Client: A tyrosine sits on a helix in the site I'm studying on RNA pyrophosphohydrolase from Pseudomonadota.

The target is: MANFKPYDERPYRPCVGIMVFNNNGLVFSGKRVDNPNNAWQLPQGGIDEGETVVEAGYRELMEETSITSVDYIAEYPDWINYDVPHNLADKLWQGQFRGQSQKWILFNFNGQDNEINIHTSHPEFVEWQWTNPLELTNKAIYFKKDVYEKINHVFLPIISDFIN

My starting nanobody is: QVQLQESGGGLVQAGGSLRLSCAASGSIFGIFLAGWYRQAPGKQREFVAISVKSRIFYAGSVKGRFTISRDNAKNTVYLQMNSLEPEDTAVYYCNVIEGHNRYWGQGTQVTVSA

In silico complex, binder last:
Amino acid sequence: MANFKPYDERPYRPCVGIMVFNNNGLVFSGKRVDNPNNAWQLPQGGIDEGETVVEAGYRELMEETSITSVDYIAEYPDWINYDVPHNLADKLWQGQFRGQSQKWILFNFNGQDNEINIHTSHPEFVEWQWTNPLELTNKAIYFKKDVYEKINHVFLPIISDFIN
Amino acid sequence: QVQLQESGGGLVQAGGSLRLSCAASGSIFGIFLAGWYRQAPGKQREFVAISVKSRIFYAGSVKGRFTISRDNAKNTVYLQMNSLEPEDTAVYYCNVIEGHNRYWGQGTQVTVSA
């Protein structure tokens, strides 16, 4: 029998989030295999013991999308927490977490699109596209919209300066 | 800053083997990602093998034939290439990530004759 802590007592799961932009200023986004609302999201995943955030960023990006041709550009200065709904939190991560605490990394993609392959051994996405980051918040699941607005505020000026 | 020097390339007959080495020097605290890429004439540079912590990734075209390894005490990355085919002919580039920065070697030529 699983004994979950009360939701409000659960910690956040440490996670890296990854924004990858191409030289047209668009960002990689994917549609999850288990997406209840057809929502799109950026790559993300747990940080392994002994990894730095940047190391986890490179690893998770490679594991989810096969992307290797990126350069590190920046990181969001803070951890961003988001809660998931109670019923979802009970189903995720064996009920151990109330949501995620994410550190966001910005990478520039300098490869070719045929490098991108979401048909990995443990697929996270069923579809991918290069997406206008300003449109991403409308495509995201509702409890992630604030996260994407925050990272856009910091990363979009950086992307603009890089491309120009 | 990190400098990379590849060695071990050369001419080999199809079916043969080569072992590439990539020695890293300079201001090194710990290489967390090391990899090999290659570029054939008239083609774009492509991924060959990457080592990230304990995880290893190979391009489908080399899986089962190539093995990446590294000696962290010597800051050296290796690529053992077995069962070489003419299609493996390329300049092979080592790269590492140390801190936030990616560093590239100058490349070493591998030529596989029929």

Consultant: That is target Tyr58, numbering each chain sequentially, with no antibody scheme. All structures and binding changes here are computed predictions, not measurements.

Client: Binder Ile97, in CDR3, rests on that tyrosine, while Arg102 hydrogen-bonds to the backbone of target Thr68 and Val70 and pairs with Asp71. Is I97L/R102Y an improvement?

Consultant: No, it's a predicted step backward, so the start remains our working design. No reliable pose emerges. Losing arginine's polar contacts may matter, but neither mutation is tested alone.

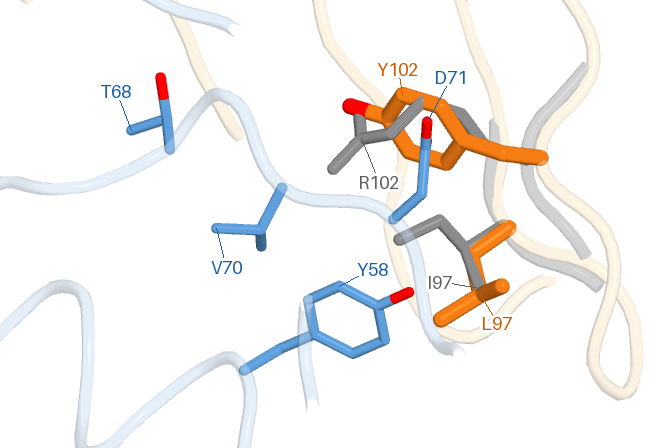
I97L/R102Y overlaid on the earlier pose, with old side chains gray, new ones orange, and target Tyr58, Thr68, Val70 and Asp71 blue. Throughout, dashed lines are the polar contacts of just the one model drawn; a bond that most other predictions lack is treated as absent in the text.

Client: In CDR2, Arg55 forms salt bridges with target Asp48 and Glu63 and lies against Arg59. Is R55L predicted to bind more strongly?

Consultant: No, it appears to bind more weakly, and its placement is uncertain. Leucine cannot pair with those acids, a likely cost.

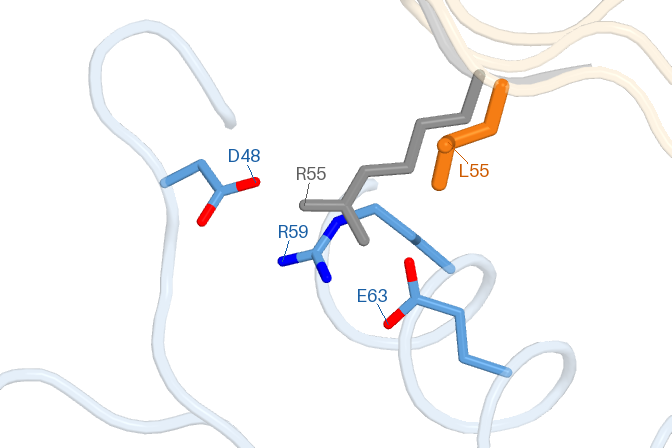
R55L with target Asp48, Arg59 and Glu63.

Client: Binder Leu33, in CDR1, touches target Tyr58, and CDR2's Val52 grazes target Arg59 and Met62. How does L33M/V52I look for binding?

Consultant: Promising: predicted binding improves, making this the working design. Met33 keeps the Tyr58 contact, Ile52 packs against Arg59 and Met62, and binder Phe47 also reaches Met62. Fuller hydrophobic packing probably helps, though the credit can't be divided.

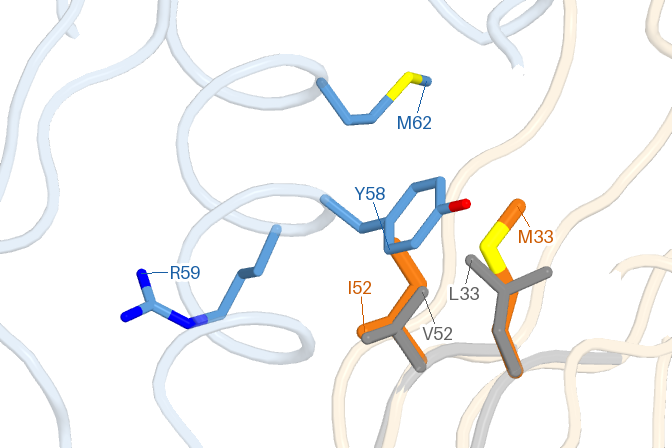
L33M/V52I with target Tyr58, Arg59 and Met62.

Client: CDR1's Phe32 lies against target Glu55 and Tyr58. Does the F32Y variant bind more tightly than the working design?

Consultant: Yes, it's predicted to, and it carries forward. Tyr32 contacts target Thr52, Val54 and Glu55. Binder Ile52 gains target Tyr58 and binder Gln44 hydrogen-bonds to target Asn114, while binder His100 leaves Val54. The new hydroxyl shows no hydrogen bond, so redistributed contacts may explain the gain.

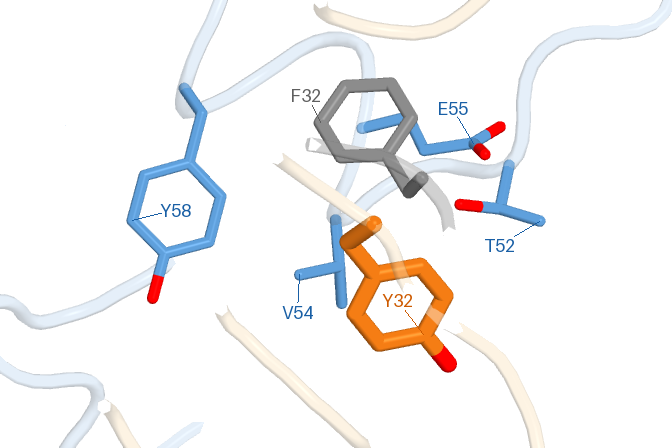
F32Y with target Thr52, Val54, Glu55 and Tyr58.

Client: CDR2's Lys53 bonds to target Gly50's backbone, touches Glu51 and pairs with Glu55; binder Arg102 still holds the target backbone. How does K53T/R102K change affinity?

Consultant: The prediction is that it lowers it, so both mutations are dropped. Thr53 touches both glutamates without lysine's bonds, and Lys102 keeps the backbone bonds. Binder Tyr32 loses target Val54. Either mutation could be responsible.

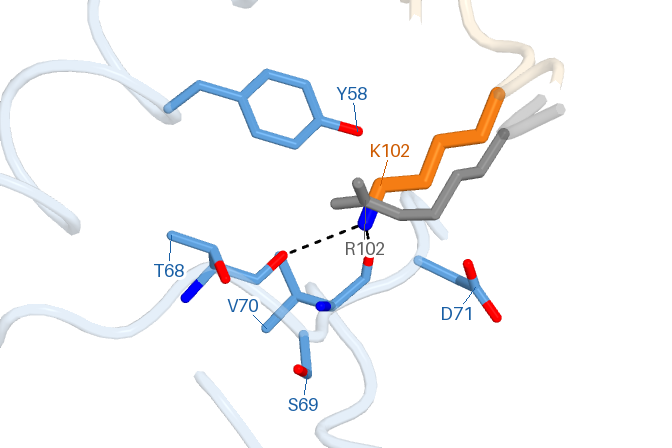
R102K with target Tyr58, Thr68, Val70 and Asp71.

Client: Binder Arg55 still pairs with target Asp48 and Glu63. Does R55E make the nanobody less effective at binding?

Consultant: Yes, far less effective in the prediction. Both salt bridges vanish, the pose shifts, and Glu55 on the binder sits near target Glu63, suggesting charge repulsion.

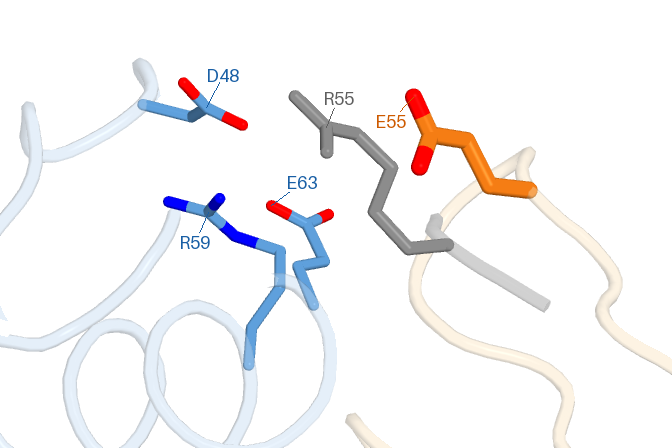
R55E with target Asp48, Arg59 and Glu63.

Client: CDR1's Ile31 only brushes target Glu55. Is I31F an improvement over the working design?

Consultant: No, it's computed as a step backward. Phe31 finds no lasting contact, and binder Tyr32 and Ile52 lose target Val54 and Tyr58, respectively. The bulkier ring may unsettle nearby packing.

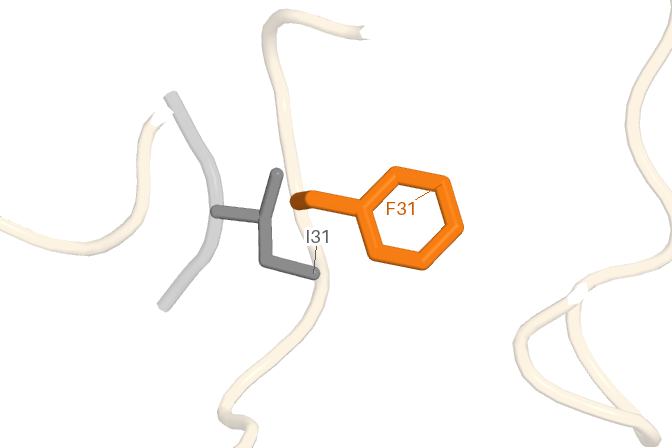
I31F, with no target residue near enough to draw.

Client: CDR2's Ile50 sits against target Thr68. Is I50S predicted to bind more strongly?

Consultant: No, it appears to bind far more weakly, with no dependable pose. Small, polar serine presumably removes hydrophobic support that the interface needs.

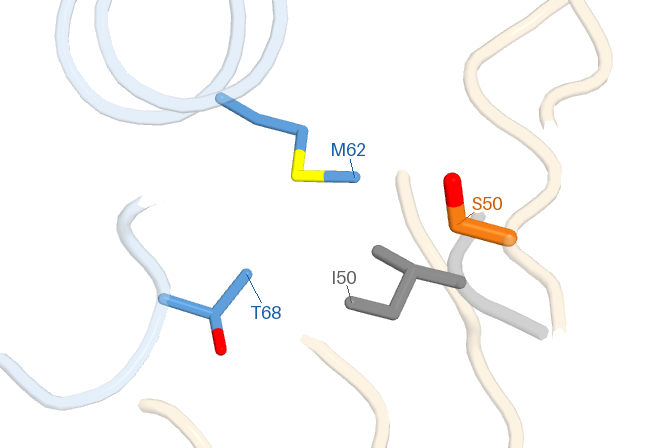
I50S with target Met62 and Thr68.

Client: Back to binder Lys53, which engages target Gly50, Glu51 and Glu55. How does K53S look?

Consultant: Promising: modelled binding improves, and Ser53 joins the working design. It touches Glu51 and hydrogen-bonds to it. Lysine's salt bridge therefore seems dispensable, and a compact donor may fit better. The earlier threonine, paired with R102K, shows no such bond.

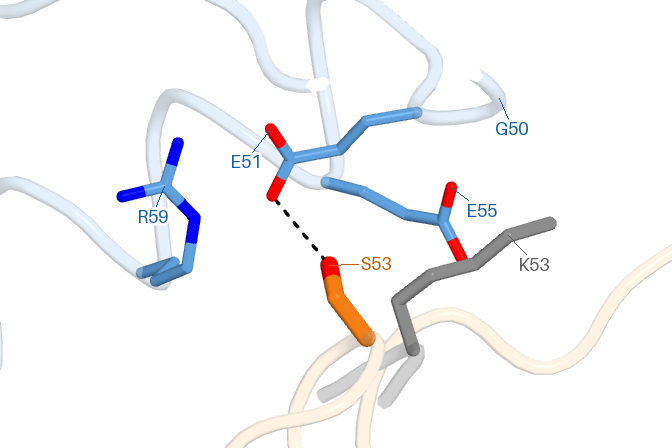
K53S with target Gly50, Glu51, Glu55 and Arg59.

Client: With binder Ser53 on target Glu51 and binder Ile97 on target Tyr58, does S53N/I97Y bind more tightly?

Consultant: No; predicted binding is much weaker. Both side chains grow, so crowding is plausible, but there is no trustworthy pose to show it, and neither mutation is isolated.

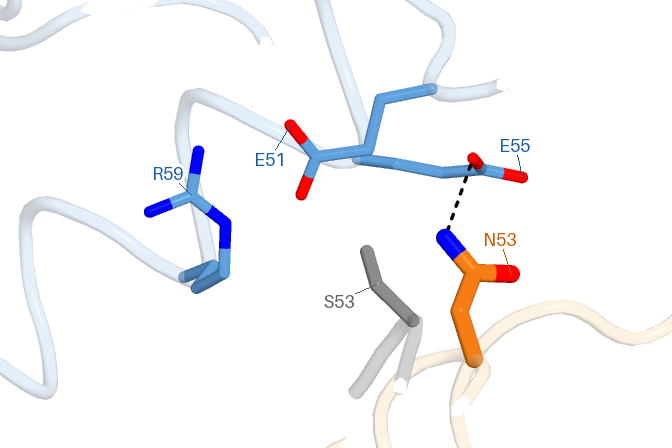
S53N with target Glu51, Glu55 and Arg59.

Client: Binder Ile52 spans target Tyr58, Arg59 and Met62. How does I52T change affinity?

Consultant: It's expected to lower it sharply. Thr52 retains only Arg59, and target Thr68 loses its hydrogen bond with binder Tyr37 and its contact with binder Ile50. Threonine is probably too small and polar for this patch.

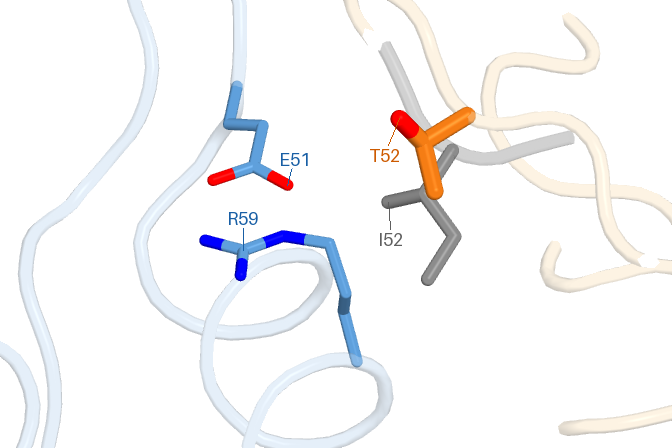
I52T, with the old binder overlaid on the new pose, beside target Glu51 and Arg59.

Client: Binder Tyr32 touches target Val54 and Glu55, binder Ser54 has no stable partner, and Arg55 bridges its two target acids. Does Y32V/S54K/R55K make binding less effective?

Consultant: No, it's predicted to be more effective, and becomes the working design. Val32 contacts target Val54, Glu55 and Tyr58. Lys55 keeps the Glu63 bridge, still beside Arg59, but loses Asp48; Lys54 makes no consistent contact. Reaching Tyr58 may help, though no single mutation can take the credit.

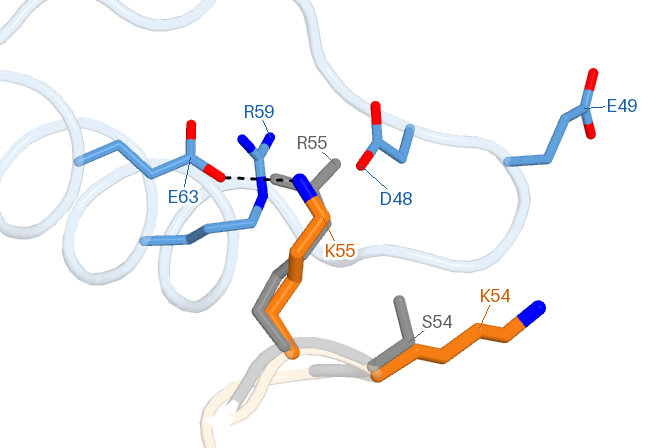
S54K/R55K with target Asp48, Glu49, Arg59 and Glu63.

Client: CDR2's Phe57 covers target Met62 and Glu63. Is F57N an improvement?

Consultant: No, it's a large predicted step backward. Asn57 only skims Met62, and binder Phe47 loses that methionine, although binder Ile52 regains it. The ring likely supplies a broad nonpolar surface that an amide cannot.

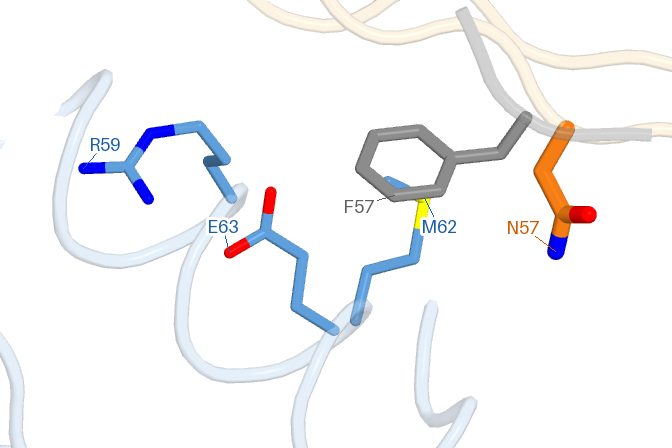
F57N with target Arg59, Met62 and Glu63.

Client: Binder Ser53, Lys55 and Arg102 bond to target Glu51, Glu63 and the Thr68 and Val70 backbone, respectively. Is S53R/K55D/R102M predicted to bind more strongly?

Consultant: No, it appears far weaker and finds no convincing pose. An acid at binder position 55 echoes R55E, methionine cannot donate arginine's hydrogen bonds, and Arg53 may be too bulky. Any of these could contribute.

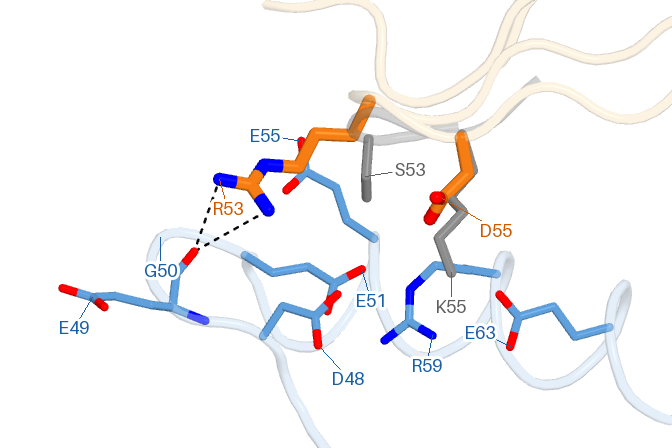
S53R/K55D with target Asp48, Glu51, Glu55, Arg59 and Glu63.

Client: CDR3's His100 leans on target Tyr72. How does H100V look?

Consultant: Unremarkable, with predicted binding about unchanged, so His100 stays. Val100 also touches Tyr72, suggesting that this contact doesn't need histidine's ring.

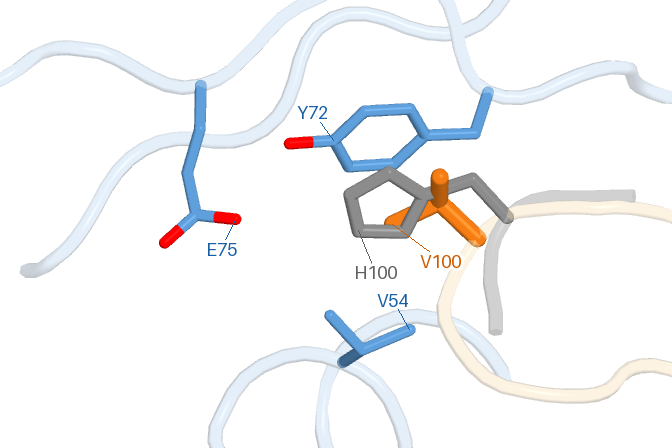
H100V with target Val54, Tyr72 and Glu75.

Client: Which design comes out best overall?

Consultant: The one carrying F32V/L33M/V52I/K53S/S54K/R55K. It is predicted to bind far better than the start, with a confidently modelled interface.

Its sequence is: QVQLQESGGGLVQAGGSLRLSCAASGSIFGIVMAGWYRQAPGKQREFVAISISKKIFYAGSVKGRFTISRDNAKNTVYLQMNSLEPEDTAVYYCNVIEGHNRYWGQGTQVTVSA

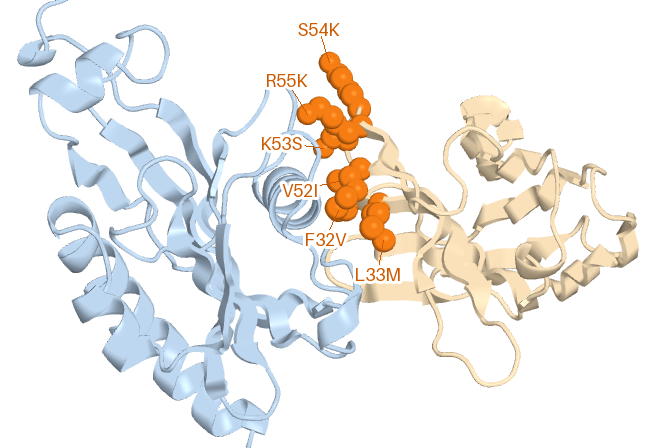
The final complex, with the target pale blue, the binder pale orange and side chains that differ from the start as orange spheres.

Client: What does this target want from a binder?

Consultant: The predictions favor hydrophobic cover along the helix bearing target Tyr58 and Met62, supplied by binder Val32, Ile52 and Ile97 and the rings of Phe47 and Phe57, with Ile50 retained nearby. Around that, they favor a small hydrogen-bond donor at binder position 53 for target Glu51, a positive charge at 55 for target Glu63, and binder Arg102 for the backbone of target Thr68 and Val70. Binder positions 97 and 102 change only in combinations, so their needs are less certain. Framework Tyr37 and Gln44 contact the target but are untested, while binder position 100 tolerates valine.

On the binder, the predictions argue against smaller polar residues at 50, 52 and 57, leucine or especially an acid at 55, and a bulky ring at 31.